Researcher: The binder covers a mostly helical surface of a helix-turn-helix domain-containing protein from Rhodovulum, where hydrophobic side chains lie among charged ones.

The target sequence is: MTDSYPKPPAHAAPYVDILGSALAVRFLMAFGGAELYWAENPGERSRVVQIVGVDLASALARADLPPRVPLAKPWLAACLAHEGLSVAEIARTLHASDVAVRGWLRKNPYRPSPAMWGDA

The starting minibinder, 73 residues long, is: QSSEEILKKFSPEEQELFKKIFKKFGFSEIEQKALINAIKQLGEKRLEILKEIEKSPPKYGLVYFFVLIANLQ

A model of the two together, with the target as the first chain:
């Protein structure tokens, strides 16, 4: 594993395998909890194509993924913390409370950098 | 379609900024395409954001830039 980002939960792993960690974070922030129709030949107007590009949108559609996109907010919080966002910034980004974010970061099996847990 | 081919649709100034960014942060081909797609959606704000990203410390990564872009929309 050469990617420095936290390892994803089982539900998010297929998205990371196809997109890479950073783009999977963007995808899940945009579509987490939504029901998607997986069009195998998506056009330029597709919201998925706008986020990941046509080649990767097609790859996702061929991966036999369920229509419901996972939320994965604890993993998203860990990835954002890994990139240096504060608890307040993460909470705003994920539409969650500071308390929820702190709980996710303390109990999350995906450990962020120690500097992120310090007096932020 | 390669990131170089996709960049041809941008202005020369934008192309130069993308190239500086890709070199500075060491983005892979998939990451390059992801950033290009995110910036493409910003219209007239493209140049301002590219300049901000290019000035950013090299410790930042693509996830940070995606949050920055999201805050503009």
């Amino acid at each position: 594993m050469t990617d420095s980002y936290p390892k994803p939960p089982a539900h998010a792993a297929p998205y990371v395998d196809i997109l890479g960690s950073a783009l999977a974070v963007r995808f899940l922030m945009a579509f987490g909890g939504a029901e998607l129709y997986w069009a195998e030949n998506p056009g330029e107007r597709s919201r998925v194509v706008q986020i990941v590009g046509v080649d990767l949108a097609s790859a996702l559609a061929r991966a036999d993924l369920p229509p419901r996109v996972p939320l994965a907010k604890p993993w998203l919080a860990a990835c954002l913390a890994h990139e240096g966002l504060s608890v307040a910034e993460i909470a705003r980004t994920l539409h969650a409370s500071d308390v929820a974010v702190r709980g996710w970061l303390r109990k999350n099996p995906y450990r962020p950098s120690p500097a992120m847990w310090g007096d932020a | 379609q390669s990131s170089e081919e996709i960049l041809k649709k941008f202005s020369p100034e934008e192309q130069e900024l993308f190239k500086k960014i890709f070199k500075k942060f060491g983005f892979s081909e998939i990451e390059q395409k992801a950033l290009i797609n995110a910036i493409k959606q910003l219209g007239e704000k493209r140049l301002e954001i590219l300049k901000e990203i290019e000035k950013s410390p090299p410790k930042y990564g693509l996830v940070y830039f995606f949050v920055l872009i999201a805050n503009l929309q």

Modeller: Its third helix meets target L23 and Q50, while its fifth lies across a patch that includes target A22, V25, R26, E83 and L85. All structures and binding outcomes here are computed predictions, not measurements.

Researcher: Binder N37, in helix 3, grazes target Q50 through G53. Does N37L do anything to predicted binding?

Modeller: Yes, it strengthens it, and this variant becomes the running best. The leucine brushes the same stretch plus V49. Binder Q41 gains a hydrogen bond to target R26, and binder K59 reaches target A115. A nonpolar side chain probably suits this largely hydrophobic stretch.

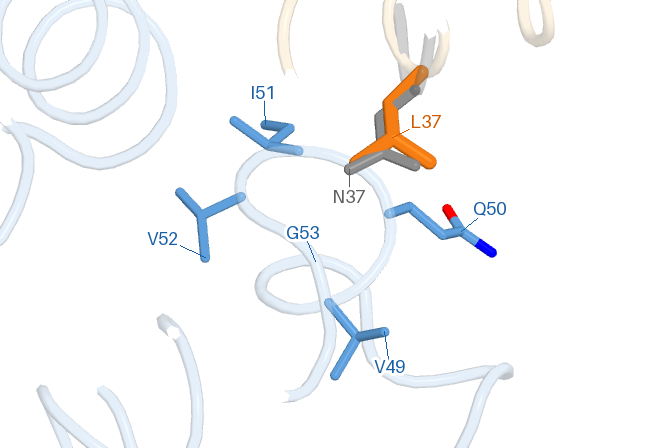
N37L beside target V49 through G53, with the old side chain gray, the new one orange and target residues blue. Here and below, any dashes link polar atoms that lie close in one sampled model; the discussion ignores those that don't recur across predictions.

Researcher: Take L37F/K59A/Y64F/A70V. Besides L37's light contacts, K59 touches target A115 and pairs with D119, Y64 meets E83 and L85, and A70 skims M29. Is this a predicted improvement or regression?

Modeller: A large regression, with no dependable placement of the binder. Added bulk or the missing salt bridge could matter, but the replacements cannot be separated.

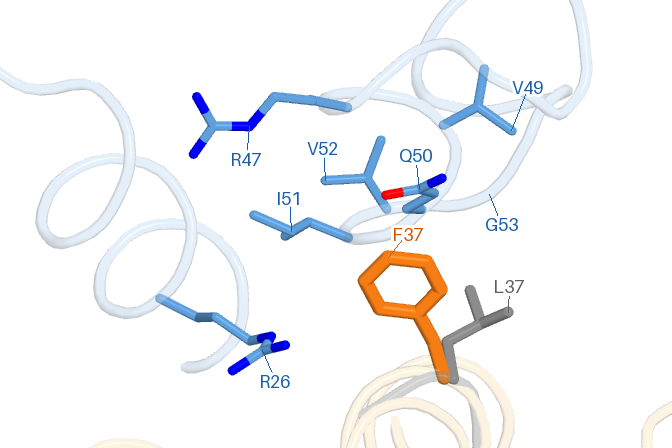
L37F, overlaid on the earlier pose, near target R26, R47 and V49 through G53.

Researcher: In K40E/E52K/V63T/V67A, binder K40 and E52 have no lasting contacts. V63 sits against target Y5, A22, V25 and E83, and V67 against L85 and T93. Should we expect a downgrade?

Modeller: Yes, a downgrade. The binder shifts: T63 hydrogen-bonds to target E83 and touches V25, C79 and L80, while A67 meets M29. Binder L62 leaves target A22. The new contacts may not repay the loss of the valines' hydrophobic fit, though the charge reversals could also contribute.

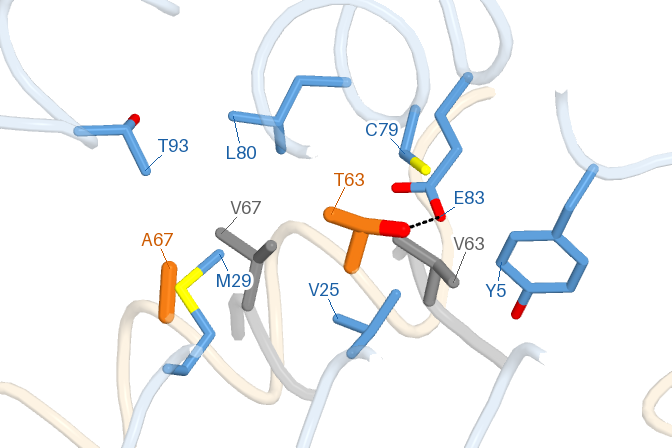
V63T and V67A among target Y5, V25, M29, C79, L80, E83 and T93.

Researcher: L37V/A38D alters the leucine beside target V49 through G53 and an alanine just reaching R26. Does modelled binding change?

Modeller: Yes, it weakens greatly. V37 rests against target Q50 and I51, and D38 forms a salt bridge with R26, but binder Q41 loses its hydrogen bond to that arginine and K59 leaves target A115. The aspartate may compete with Q41, so a new salt bridge need not be a net gain.

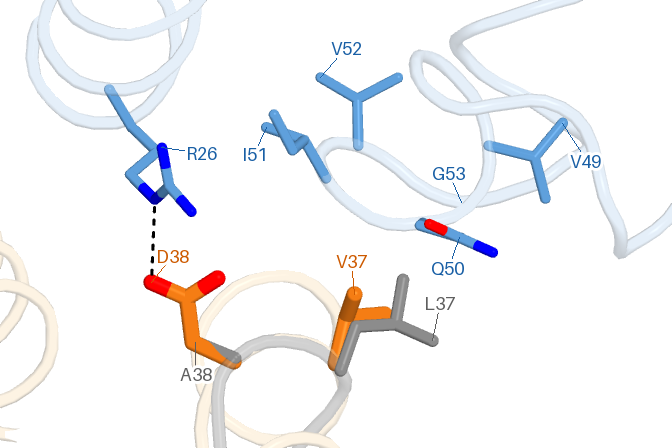
L37V and A38D with target R26 and V49 through G53.

Researcher: Binder G61, in a loop, makes a backbone hydrogen bond to target E83, and A70 skims M29. Is G61A/A70S predicted to improve or regress?

Modeller: It regresses sharply, leaving the binding position unresolved. Glycine allows backbone angles that alanine resists, which this loop may need, but the serine's part is unknown.

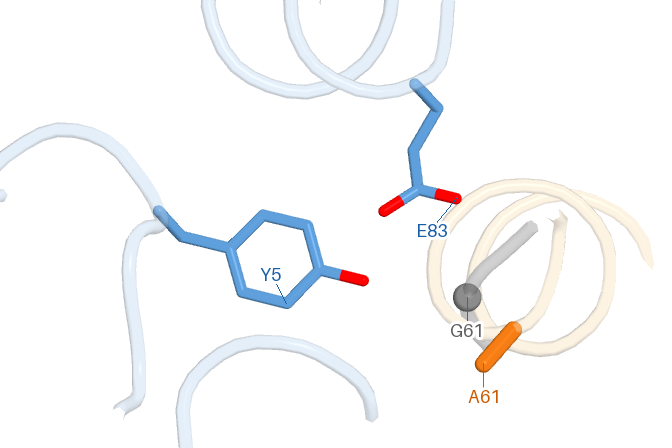
G61A, overlaid on the earlier pose, near target Y5 and E83.

Researcher: Binder E52, in helix 4, makes no persistent contact. Is E52K alone a predicted downgrade?

Modeller: Yes, a large one, with no reliable pose. The contacts don't explain it. The same replacement cost less alongside K40E/V63T/V67A, so its effect seems to depend on context.

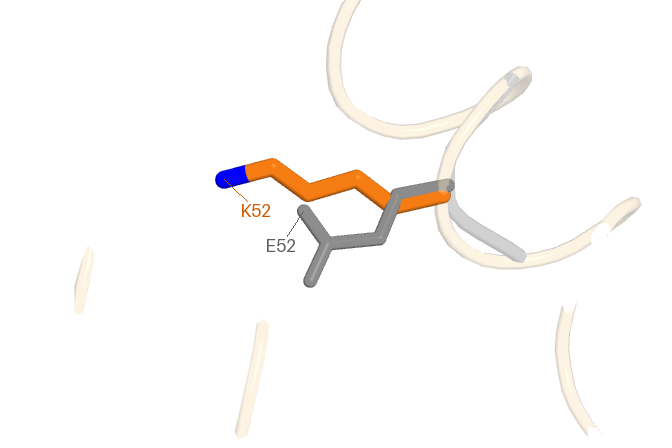
E52K, overlaid on the earlier pose, with no target residue close enough to draw.

Researcher: V63Y/Y64E replaces the valine by target Y5, A22, V25 and E83, and the tyrosine by E83 and L85. Is any effect on binding expected?

Modeller: Yes, it is much weaker, and no convincing complex emerges. Tyrosine may overfill the valine's site, and glutamate may repel target E83.

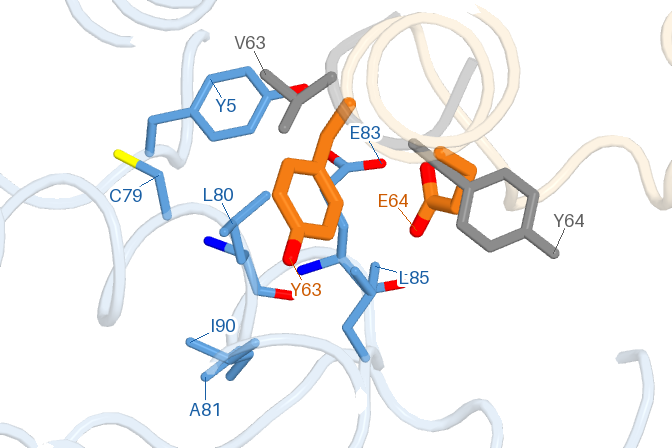
V63Y and Y64E, overlaid on the earlier pose, near target Y5, C79, L80, E83 and L85.

Researcher: P12K/K23E changes binder helix 2, where neither residue holds on to the target. Is it a predicted improvement or regression?

Modeller: An improvement, and both replacements carry into the running best. Neither new residue engages the target, although binder V67 now reaches target L80. Removing proline might steady the helix, but the contacts offer no direct explanation.

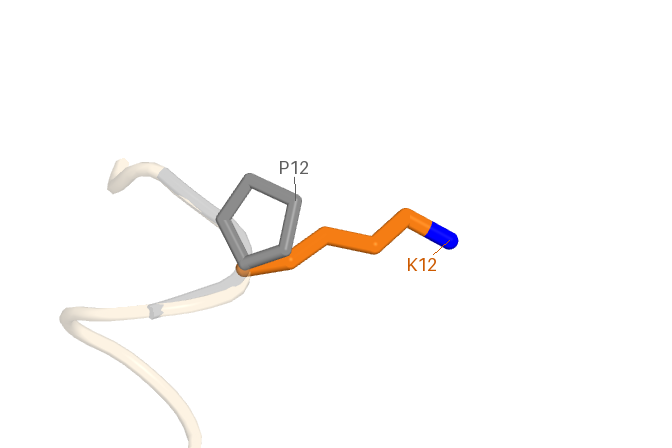
P12K, with no target residue close enough to draw.

Researcher: Binder V63 now contacts target L80 too, and Y64 still lies against E83 and L85. Should V63D/Y64W be considered a downgrade in predicted binding?

Modeller: Yes, a severe one, without a trustworthy pose. Aspartate would put a negative charge among hydrophobic groups and beside target E83, while tryptophan may crowd the neighbouring site.

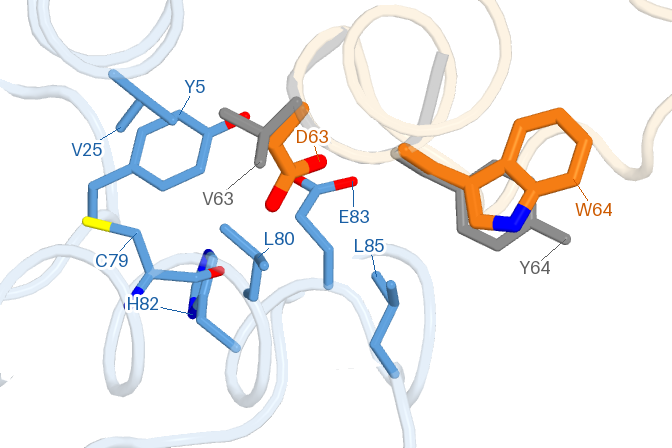
V63D and Y64W, overlaid on the earlier pose, near target Y5, V25, L80, E83 and L85.

Researcher: Consider K59A/F66I/V67A/A70Q. K59 pairs with target D119, F66 lies against A22 and R26, V67 touches L80, L85 and T93, and A70 skims M29. Does predicted binding move?

Modeller: Yes, it falls steeply, and the binder finds no clear position. Giving up a salt bridge, an aromatic ring and hydrophobic bulk together plausibly removes too much.

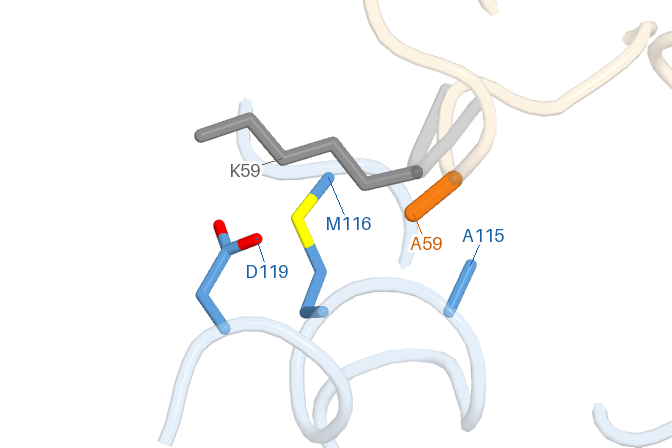
K59A, overlaid on the earlier pose, near target A115, M116 and D119.

Researcher: Binder Y60, in the loop before helix 5, only brushes target E83. Is Y60H a modelled improvement or regression?

Modeller: Neither; it performs on par, so the running best keeps its tyrosine. Histidine brushes E83 in the same way, suggesting either ring suits this peripheral spot.

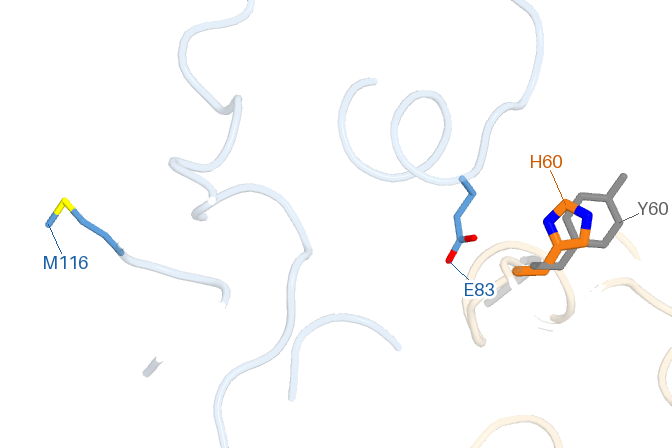
Y60H with target E83 and M116.

Researcher: Binder L47, in helix 4, has no regular partner on the target. Would L47E be a predicted downgrade?

Modeller: Yes, a large one. The glutamate also stays clear of the target, yet binder Y64 loses its packing against target E83, and V67 leaves L80. Perhaps the leucine supports the fold that positions helix 5.

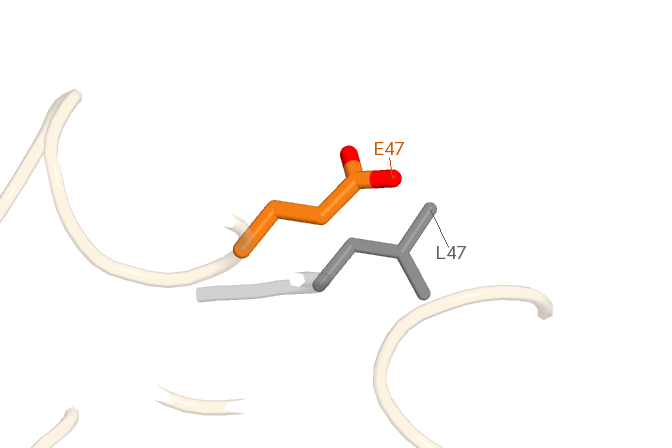
L47E, with no target residue close enough to draw.

Researcher: In A34Y/K59L/Y60S/Y64H, the old alanine rests on target L23, the lysine pairs with D119, and both tyrosines touch E83, with Y64 also on L85. Does this affect computed binding?

Modeller: Yes, it weakens it greatly, and the pose becomes uncertain. Tyrosine may not fit where alanine approaches the target so closely, though any of the replacements could be responsible.

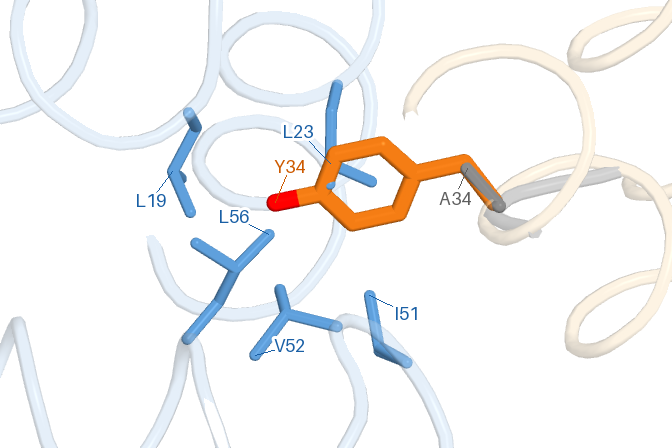
A34Y, overlaid on the earlier pose, near target L19, L23, I51, V52 and L56.

Researcher: Binder L62, early in helix 5, sits against target A22. Is L62R predicted to be an improvement or a regression?

Modeller: A large regression. R62 and binder V63 make backbone hydrogen bonds to target E83, but the A22 contact goes, Y64 no longer nestles against E83, and V67 trades L80 and L85 for M29. The leucine probably helps seat the helix in a way a long, charged side chain cannot.

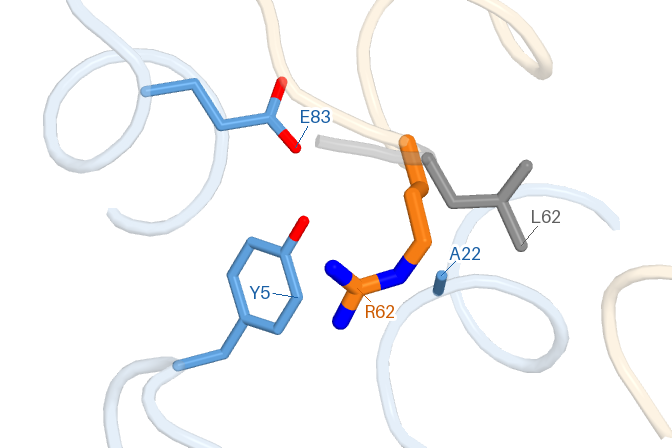
L62R with target Y5, A22 and E83.

Researcher: L62W/F66M replaces two residues touching target A22, with F66 also against R26. Do the predictions call it a downgrade?

Modeller: Yes, a major one, with no well-defined complex. Both new residues are hydrophobic, so shape likely matters too: tryptophan is bulkier than leucine, and methionine lacks phenylalanine's flat face.

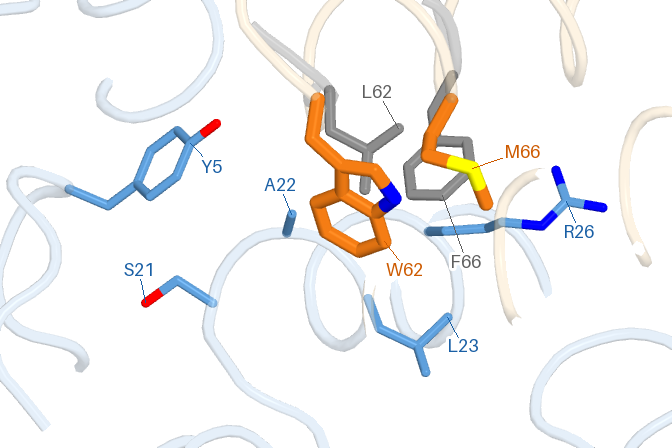
L62W and F66M, overlaid on the earlier pose, near target Y5, S21, A22, L23 and R26.

Researcher: Binder I30, in helix 3, lightly touches target L19, L23 and L56. Does I30M do anything to predicted binding?

Modeller: Yes, it weakens it. Methionine keeps only the slight L19 contact, and binder Y64 loses its packing against target E83. Branched isoleucine may fit this leucine cluster better than a flexible chain does.

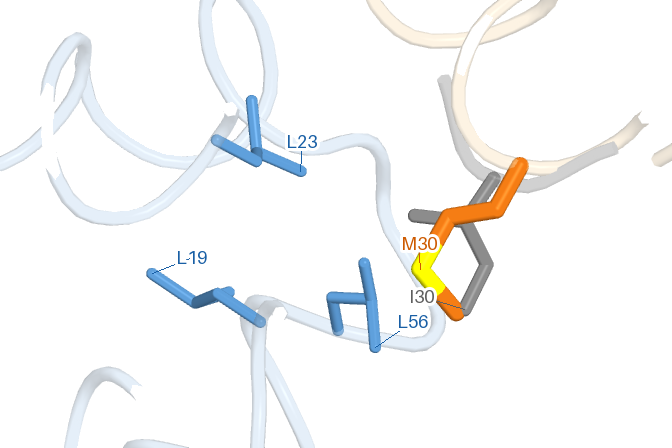
I30M with target L19, L23 and L56.

Researcher: For E31N/I39V/Y60H/Y64K, binder E31 grazes target A22, I39 has no lasting contact, and Y60 brushes E83. Y64 meets E83 and L85, with a backbone hydrogen bond to E83. Is this a predicted improvement or regression?

Modeller: An improvement, and all four replacements join the running best. N31 and H60 keep their light contacts, and V39 stays out of contact. K64 lies against target E83, without the hydrogen bond or L85 contact. Binder A38 settles against target R26, while V67 leaves L80. Lysine may complement the acidic E83, but only Y60H has been isolated, and it is neutral.

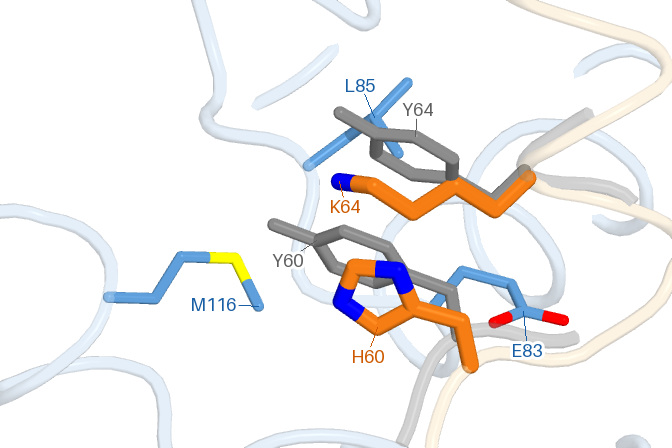
Y64K and Y60H with target E83, L85 and M116.

Researcher: In Q1I/H60N/V63W/V67M, Q1 grazes target E44 and V54, and H60 brushes E83. V63 touches Y5, A22, V25 and E83, with a backbone hydrogen bond to Y5, and V67 meets L85 and T93. Should we expect a downgrade?

Modeller: Yes, a large one, with no credible placement. Larger side chains at both valine sites may hold helix 5 off the surface, though neither is isolated.

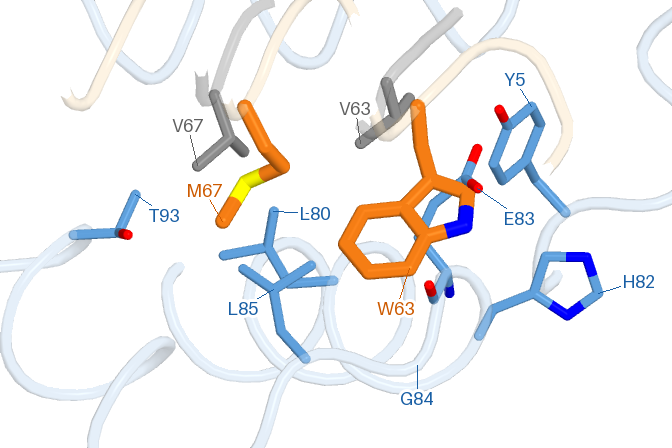
V63W and V67M, overlaid on the earlier pose, near target Y5, L80, E83, L85 and T93.

Researcher: Which design is best overall?

Modeller: The one carrying P12K/K23E/E31N/N37L/I39V/Y60H/Y64K. It is predicted to bind far better than the start, with a confidently modelled interface.

Its sequence is: QSSEEILKKFSKEEQELFKKIFEKFGFSEINQKALILAVKQLGEKRLEILKEIEKSPPKHGLVKFFVLIANLQ

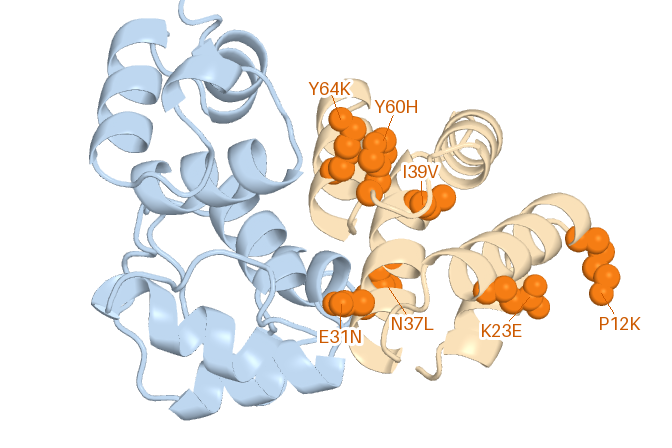
The final complex, with the target pale blue, the binder pale orange and side chains differing from the start as orange spheres.

Researcher: What does this target want from a binder?

Modeller: The predictions favor a closely fitted hydrophobic face on helix 5: binder L62 on target A22, F66 across A22 and R26, and compact valines at 63, by Y5 and V25, and at 67, by L85 and T93. Target E83 is served by the backbone of binder G61 and by K64, a position where tyrosine also works. On helix 3, they favor small alanines at 34 and 38 against target L23 and R26, a Q41 hydrogen bond to R26, and I30 and L37 at the margins.

They disfavor arginine at binder 62 and, on evidence from combined replacements only, bulky or polar residues at 63, acids at 38 or 64, and removing K59. They also favor keeping binder L47 and E52, even though neither holds on to the target.